# Side-chain replacements in a minibinder for a Bdellovibrionota restriction endonuclease

The binder covers a patch of helices, strands and loops on its target, a restriction endonuclease from Bdellovibrionota. Nonpolar side chains lie there among both acidic and basic ones. All structures are predicted, and each outcome is computed from the modelled interface rather than measured.

Target: MDKMMMYSGTYEDIIQTLASWIILDLTTLLKKVDYNYSHQAFAKRVKKLEDFGYLASVYFQNYRKYLFLTEKGLAEAGLNNAWGVNKEIIHHDIITVNVFQYLLKLPQVKEGRIYLDLAGADRRPDCALTMQPNFWEGKELAIEVEITQKSYDRVENKFRDYMNKDSPYSKVLYIIQKTPVFEAYKRSIERVDFHVDAMKNRRCQDNIILLLAPEIKNRQFDLMDSPAFFEGRITTLRSIFHQ

Starting binder: MSEKKKEIREFLEELKKTFGLSSETLLRAFKRVREEAKGNEKQAFAKIHFQLMRNADDDKKALKKGRKHRFKFKEFKEEDFEIVIEVLEEMVEE

Predicted starting complex, target first:
């Protein structure tokens, strides 16, 4: 395939869509490309791109096939290897893209960004949302997807970084898969707030939302009524977003 | 300069139509990627395109009509970033 293919045909549409969304399951990819023929015909085109080395795949969430661009596929899209999927944390990246797709559809969200492909020293969230102007004054919401528990020092330092008054994020939403991690991070919020230096940092309780969402292990989920810890109490995203 | 600004303005208006996005959204995207892309502007423009696709109001329209913008993005130089930002700031104030 050459550069001219990216402006015509299904192969170009597949590569551009995966360049845009980083990693997608086959069914979602078919829908985003708006492929008008059979699933079997689409799967053959995907298989051909895999055989030619433009795509790679992994199975996750009960044998669901997820697809992403190889270095060759990234080059075809005009991107470099820094954009690529990290195989060591690929299940986290899959869940993060699925969560991002869900969050972008919420009426309170104006737009979003993914940072998964930025390997570097920067302390960026997994993704970030710009809220609608009529919700939280259009401020920025950082999103952190937590599959496994991090050390107390690591997570509490991250909380302090986010609560720094120079942080570009007004609030942070932690989407946490496991109950023990959710409970541990509640305690970390309390520890950080107990020692907070109000001259430098905002309080975590006012600005960090912890959401317990085991359902993110599945491709389909709804987060609005999952338990959330915010402002010192258990609530829901539905209540927090006034929905 | 004036001719370049006019050309860039027309391109940005076309981007807004293709992706169904506001001038504020475009400005935010260009500013963010400009900071990430110092010394690597060719990659930055590619990243802007895919950022706009992810936020488009209509995935099908963005995919089909957005193809032509990729070639135009490849033509931009680093100094064009500053002109794009200037034009977008003017568009936001309107």
């Amino acid at each position: 395939m050459d550069k001219m293919m990216m402006y015509s045909g299904t192969y170009e549409d597949i590569i551009q869509t995966l360049a845009s969304w980083i990693i997608l399951d086959l069914t979602t990819l078919l829908k985003k490309v708006d492929y008008n023929y059979s699933h079997q015909a689409f799967a053959k085109r995907v298989k051909k791109l895999e055989d030619f080395g433009y795509l790679a795949s992994v199975y996750f969430q009960n044998y669901r096939k997820y697809l992403f661009l190889t270095e060759k596929g990234l080059a075809e899209a005009g991107l470099n290897n820094a954009w690529g999927v990290n195989k060591e944390i690929i299940h986290h990246d899959i869940i993060t893209v699925n969560v991002f797709q869900y969050l972008l559809k919420l009426p309170q969200v104006k737009e979003g960004r993914i940072y998964l492909d930025l390997a570097g020293a920067d302390r960026r969230p997994d993704c970030a949302l710009t809220m609608q102007p009529n919700f939280w004054e259009g401020k920025e919401l950082a999103i952190e997807v937590e599959i496994t528990q991090k050390s107390y020092d690591r997570v509490e330092n991250k909380f302090r970084d986010y609560m720094n008054k120079d942080s570009p994020y007004s609030k942070v939403l932690y989407i946490i898969q496991k109950t023990p991690v959710f409970e541990a991070y509640k305690r970390s919020i309390e520890r950080v707030d107990f020692h907070v230096d109000a001259m430098k940092n905002r309080r975590c309780q006012d600005n960090i939302i912890l959401l317990l969402a085991p359902e993110i292990k599945n491709r389909q989920f709804d987060l609005m009524d999952s338990p959330a810890f915010f402002e010192g109490r258990i609530t829901t995203l539905r209540s927090i977003f006034h929905q | 300069m004036s001719e370049k600004k006019k050309e860039i303005r027309e391109f940005l208006e076309e981007l807004k139509k293709t992706f169904g996005l506001s001038s504020e959204t475009l400005l935010r995207a260009f500013k963010r990627v400009r900071e990430e892309a110092k010394g690597n502007e060719k990659q930055a423009f590619a990243k802007i395109h895919f950022q706009l696709m992810r936020n488009a109001d209509d995935d099908k329209k963005a995919l089909k009509k957005g193809r032509k913008h990729r070639f135009k993005f490849k033509e931009f130089k680093e100094e064009d970033f500053e002109i794009v930002i200037e034009v977008l700031e003017e568009m936001v104030e309107e």

The 94-residue binder meets this surface mainly through helices 2, 3 and 4. Each round makes replacements in the best design so far, called the reference, and compares the result with it.

## 1. R32H+N55Y+D59M+K74Y

Predicted affinity falls sharply with R32H+N55Y+D59M+K74Y. In the reference, binder R32 lies against target R113, binder N55 hydrogen-bonds to the backbone of target G112, and binder D59 pairs with target K32. Binder K74 has no stable contact. The variant cannot be placed reliably, so its new contacts are unknown.

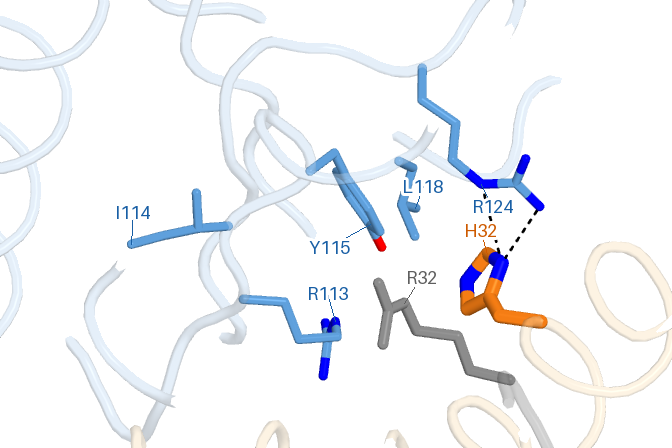
R32H near target R113 and Y115, with the old side chain gray, the new one orange and target residues blue. Only one of the repeated predictions is pictured each time, with dashes for its possible hydrogen bonds; the discussion ignores those that don't recur across predictions.

## 2. E24N+R54K+D59N+R70A

E24N+R54K+D59N+R70A gives a large predicted loss. Binder R54 and R70 originally hydrogen-bond to the backbones of target S20 and A77, respectively, while binder E24 only grazes the target. Shortening both arginines and neutralizing binder D59 may remove several polar links, but no dependable model of the complex emerges.

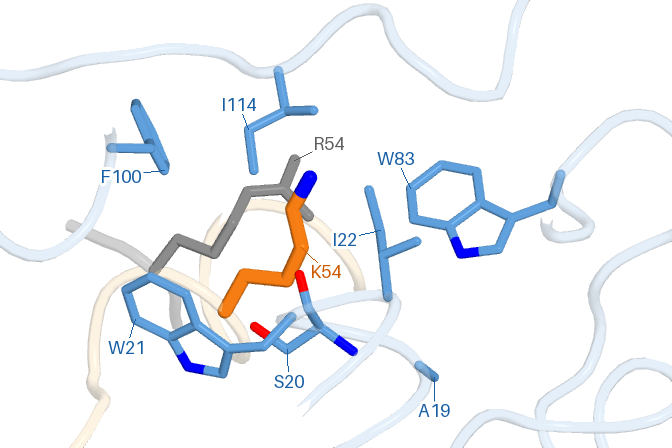
R54K, overlaid on the earlier pose, near target S20, W21 and I114.

## 3. E36H+L63N

The pair E36H+L63N is far inferior by the score, and its placement is uncertain. Binder E36 in helix 2 forms a salt bridge with target R124, and binder L63 in helix 4 rests against target D13 and V33. Histidine gives up the negative charge and asparagine the nonpolar surface; either could matter.

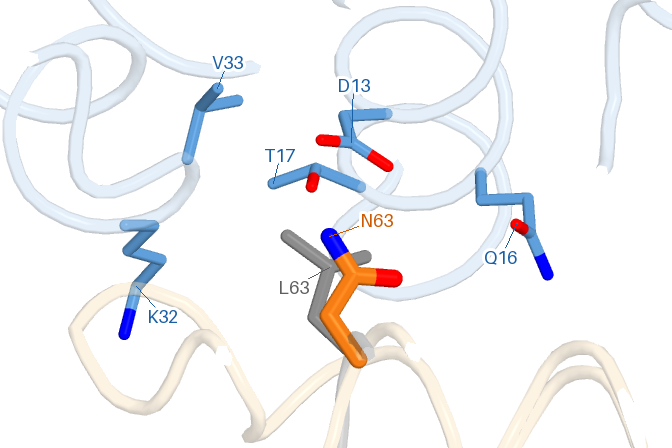
L63N, overlaid on the earlier pose, near target D13 and V33.

## 4. R28K+R54K+R67W+K74W

With R28K+R54K+R67W+K74W, predicted affinity drops steeply. Binder R28 and R67 form salt bridges with target E111 and D13, respectively. Lysine retains the charge, whereas tryptophan cannot pair with an acid in this way. The binding geometry is unresolved, and no single replacement can be blamed.

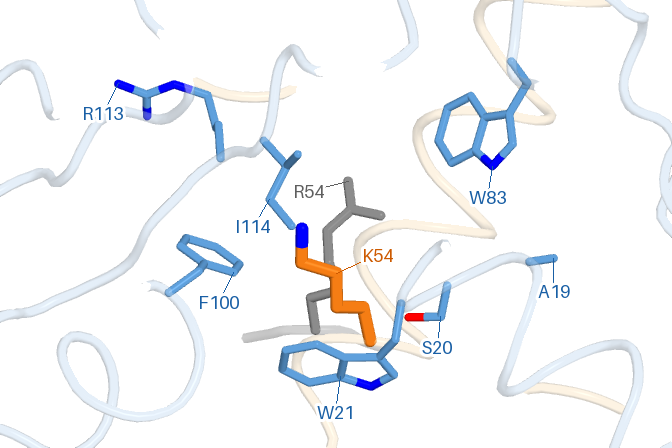
R54K, overlaid on the earlier pose, beside target S20, W21 and F100.

## 5. A37Q

A37Q yields a predicted gain and becomes the reference. Neither side chain at this helix 2 position holds a steady target contact. Elsewhere, binder E36 exchanges its salt bridge with target R124 for a hydrogen bond and packing with target Y115, and binder K47 pairs with target D117. Binder R28 loses its bridge to target E111, and binder F50 its backbone hydrogen bond to target S20. The benefit therefore appears indirect.

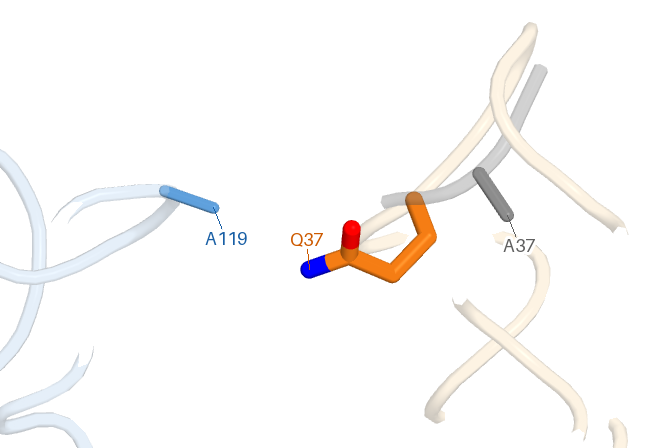
A37Q with target A119.

## 6. T25D+F50Y

Predicted affinity rises with T25D+F50Y, and both are carried forward. In helix 2, binder T25 only brushes target K110, whereas aspartate forms a salt bridge with it. In helix 3, tyrosine keeps the ring's contacts with target A19, S20 and L79, leaves W83 and adds Q16 and A77. It also hydrogen-bonds to the backbone of target A77, plausibly through its hydroxyl. The two contributions cannot be separated.

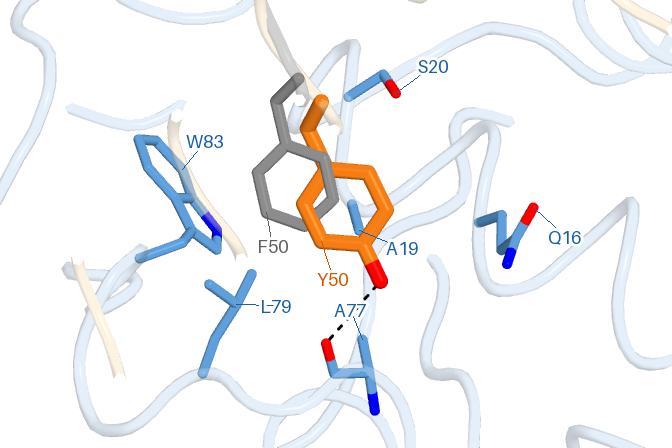
F50Y among target Q16, A19, S20, A77 and L79.

## 7. D25L+R32Q+E36L+D57S

A large predicted loss follows D25L+R32Q+E36L+D57S. Binder positions 25, 32 and 57 lose their salt bridges to target K110, E140 and K32, respectively. Binder L36 touches target L118 and R124 but gives up the hydrogen bond to Y115. Two salt bridges appear elsewhere and binder Q32 hydrogen-bonds to target R113, apparently without compensating.

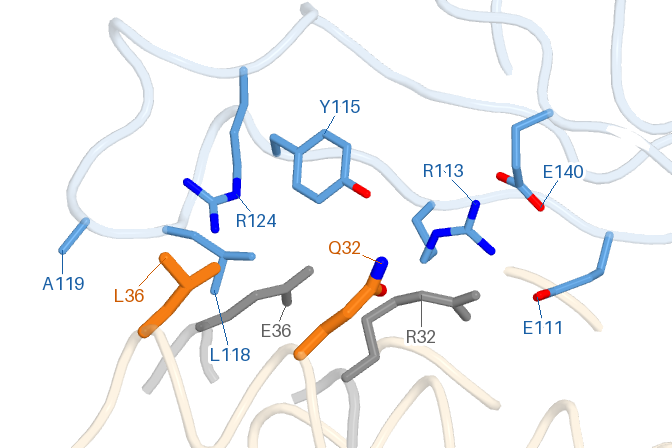
R32Q and E36L near target R113, Y115, R124 and E140.

## 8. K47F+R54K+D57G+R70L

K47F+R54K+D57G+R70L is much inferior by the score, with no trustworthy bound arrangement. Phenylalanine removes a positive charge near target R124, which might help. However, glycine and leucine cannot keep the salt bridges from binder D57 to target K32 and from binder R70 to target E12. R54K again appears in a losing combination, without being tested alone.

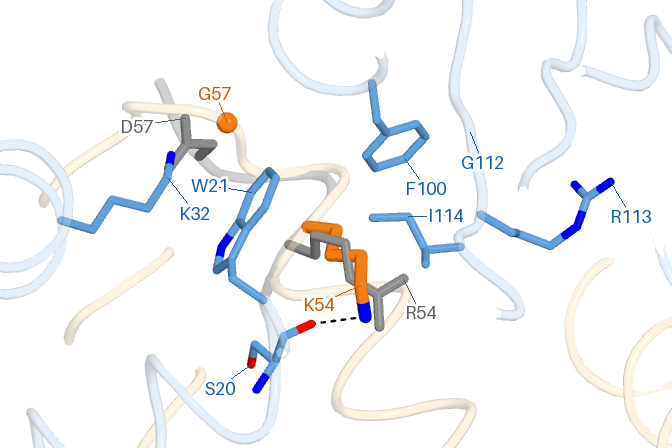
R54K and D57G near target S20, W21 and K32.

## 9. Y50S+R67N

Predicted affinity falls markedly for Y50S+R67N. Of the target residues that binder Y50 touches, serine retains only S20, and the hydrogen bond to target A77 disappears. Binder N67 hydrogen-bonds to target D13 but loses arginine's salt bridge there and its bond to the target K32 backbone. Both side chains may be too short.

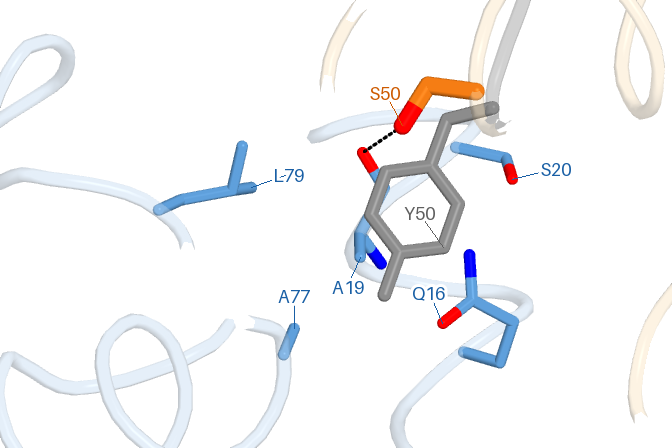
Y50S facing target Q16, A19, S20, A77 and L79.

## 10. D25E+Q43L+Q51D+K60M

D25E+Q43L+Q51D+K60M brings a large predicted loss and cannot be positioned with confidence. Leucine lacks the amide with which binder Q43 can bond to the target N80 backbone, and methionine cannot reproduce binder K60's salt bridge to target D34. The other two replacements put acids near target K110 and R113, with unknown effect.

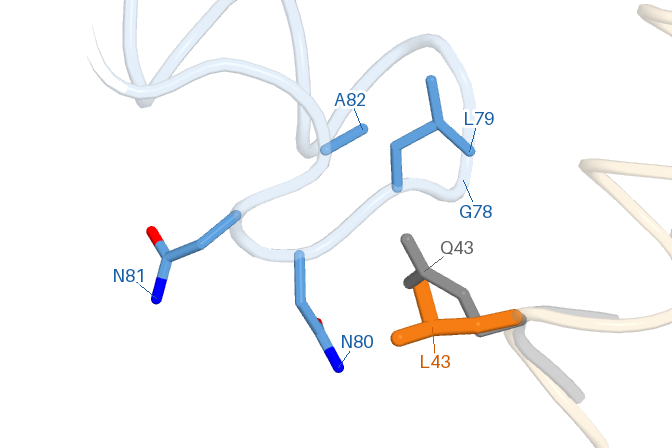
Q43L, overlaid on the earlier pose, near target L79 and N80.

## 11. E36R

E36R alone lowers predicted affinity greatly. The binder's arginine still touches target Y115, but loses glutamate's hydrogen bond and brings a positive charge close to target R124. Repulsion is a likely cause, and a new backbone hydrogen bond from binder Y50 to target S20 does not offset the loss.

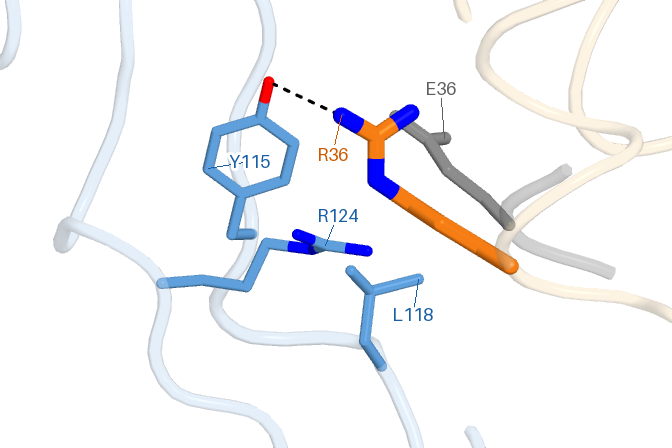
E36R beside target Y115, L118 and R124.

## 12. D25E+E36M+Y50H+R54L

Predicted affinity is essentially unchanged by D25E+E36M+Y50H+R54L, and the reference stays. Binder E25 preserves the bridge to target K110. Binder H50 keeps much of the ring packing and hydrogen-bonds to target Q16 and S20 instead of A77. Binder L54 loses the bond to target S20 but fits against S20, W21, F100 and I114. Binder M36 touches target Y115 without a hydrogen bond, supporting charge as the problem with E36R, although new contacts elsewhere could mask a cost.

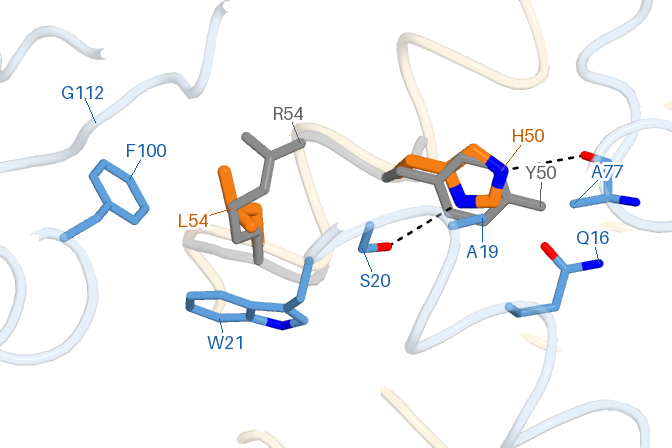
Y50H and R54L near target Q16, S20, W21 and F100.

## 13. D58G

D58G is level with the reference by the score and is not retained. Neither residue at this binder loop position touches the target consistently, which fits the neutral result.

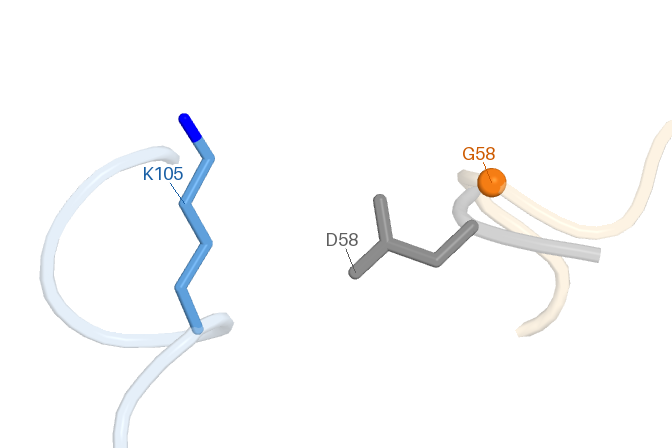
D58G with target K105.

## 14. R32E+H49D

For R32E+H49D the predicted loss is large, and the complex is poorly defined. Binder R32 sits near target R113, so an acid might seem suitable, but it also pairs with target E140, which glutamate would repel. Binder H49 only skims target Q16, though its replacement may contribute too.

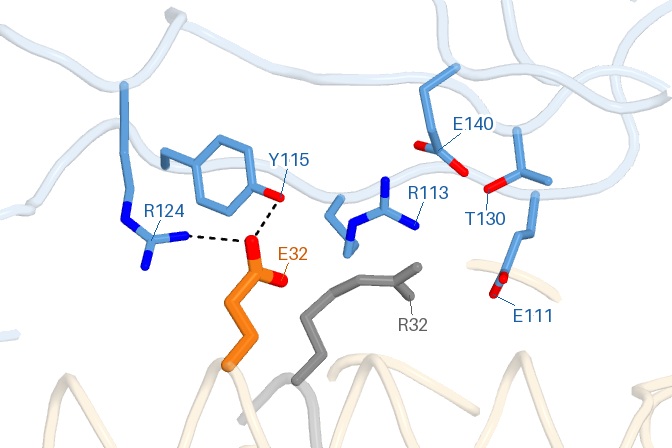
R32E near target R113 and E140.

## 15. A46M+E75M+F76L+E78D

A46M+E75M+F76L+E78D is superior by the score and becomes the reference. In helix 3, methionine settles against target G78, which alanine hardly reaches. The other three positions lack steady target contacts before and after. Binder H49 and the backbone of binder R67 gain hydrogen bonds to target Q16. Closer packing may help, but the gain belongs to the set.

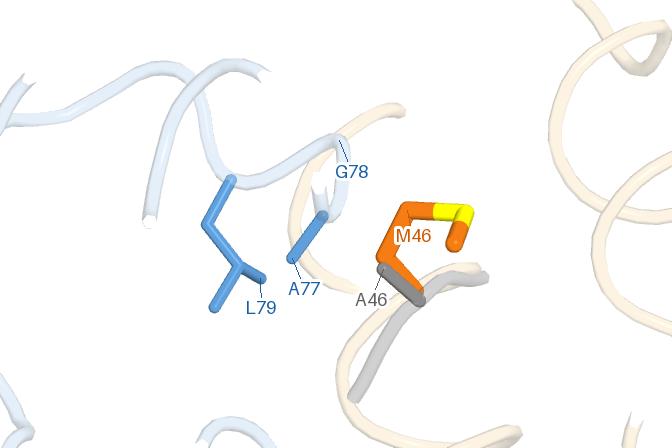
A46M beside target A77, G78 and L79.

## 16. K42H+M46Y+Y50V+D57W

Predicted affinity declines steeply with K42H+M46Y+Y50V+D57W. Binder V50, like serine earlier, reaches only target S20. Binder W57 trades salt bridges with target K32 and K105 for packing against L104 and K105, and both new bonds to target Q16 vanish. Binder Y46 moves from target G78 to A19, L79 and W83, apparently without replacing the missing ring. Binder position 42 stays out of contact.

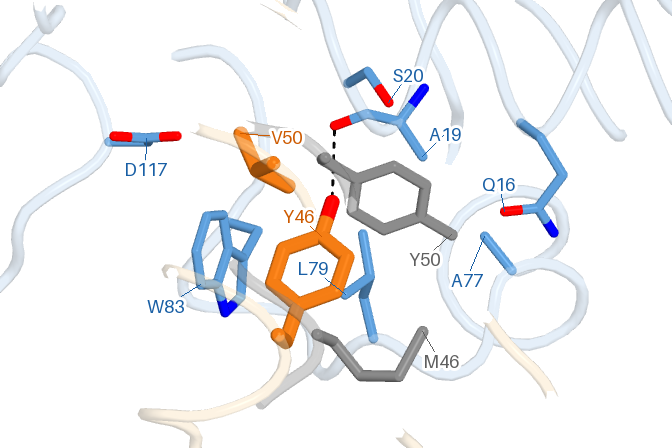
Y50V and M46Y near target A19, S20, L79 and W83.

## 17. E36G+Y50S+R54P+D58E

E36G+Y50S+R54P+D58E produces a large predicted loss and no reliable placement. It removes the binder side chains that hydrogen-bond to target Y115, A77 and S20, while binder position 58 is peripheral. Glycine and proline may also destabilize helices 2 and 3.

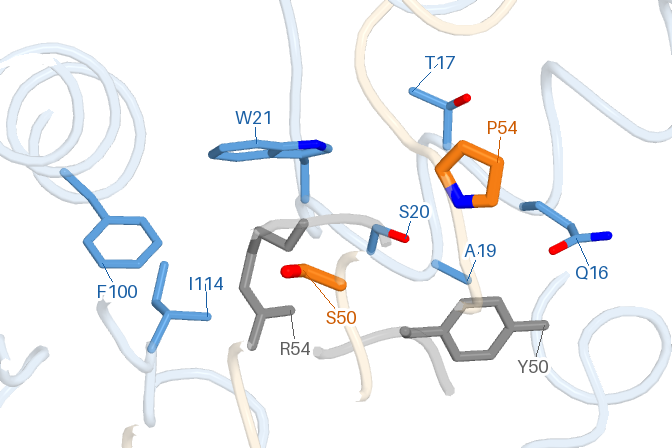
Y50S and R54P, overlaid on the earlier pose, near target A19, S20 and W21.

## 18. R54F

R54F is inferior by the score. The binder's ring keeps the contacts with target S20, W21, F100 and I114 and adds G112 and R113, but loses the hydrogen bond to S20. Leucine also lacks that bond in round 12, so the rigid ring may additionally disturb the fit. Consistent with this, the salt bridges from binder R32 to target E140 and binder D57 to target K32 disappear.

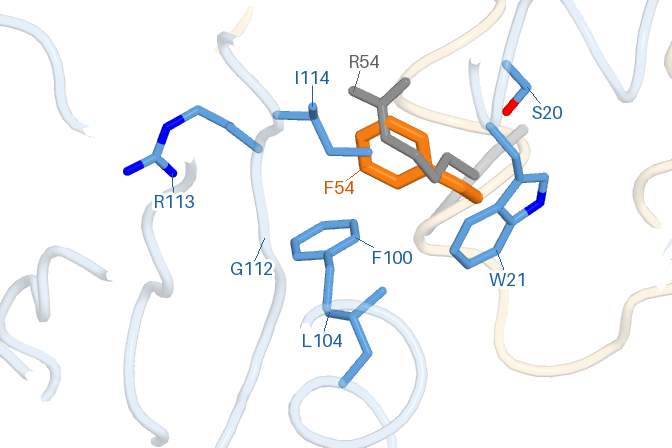
R54F among target S20, W21, F100 and I114.

## Resulting design

The best design, from round 15, carries T25D+A37Q+A46M+F50Y+E75M+F76L+E78D. Its predicted affinity is far above that of the start, and its interface is modelled with confidence.

Final binder: MSEKKKEIREFLEELKKTFGLSSEDLLRAFKRVREEQKGNEKQAFMKIHYQLMRNADDDKKALKKGRKHRFKFKMLKDEDFEIVIEVLEEMVEE

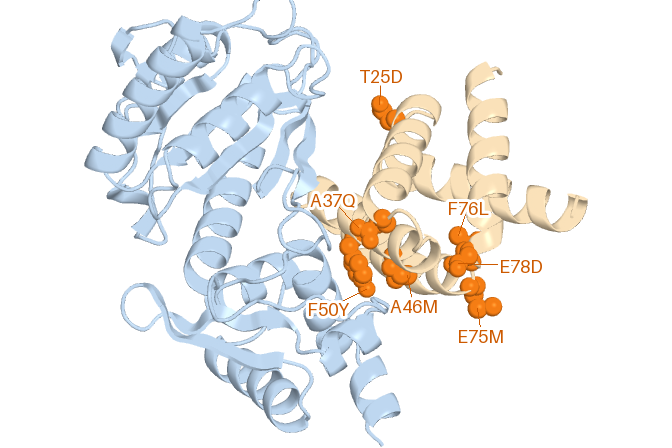
The final complex, with the target pale blue, the binder pale orange and side chains that differ from the start as orange spheres.

## What the predictions favor

At the center, the predictions favor a ring at binder position 50, ideally one able to hydrogen-bond, covering target A19, S20 and L79. At binder position 54 they favor arginine, which combines packing near target W21 with a backbone hydrogen bond; leucine is tolerated in one combination. Binder M46, H49 and Q43 extend the interface to target G78, Q16 and N80.

Around this center, the favored design matches charges. Binder acids at 25 and 57 face target K110 and K32/K105, and binder E36 bonds to target Y115. Basic binder residues at 32, 47, 60, 67 and 70 meet target E140, D117, D34, D13 and E12, respectively. Most of this evidence comes from combined replacements.

The predictions argue most directly against arginine at binder position 36 and phenylalanine at 54. They also disfavor small side chains at 50 and the removal of several salt bridges at once.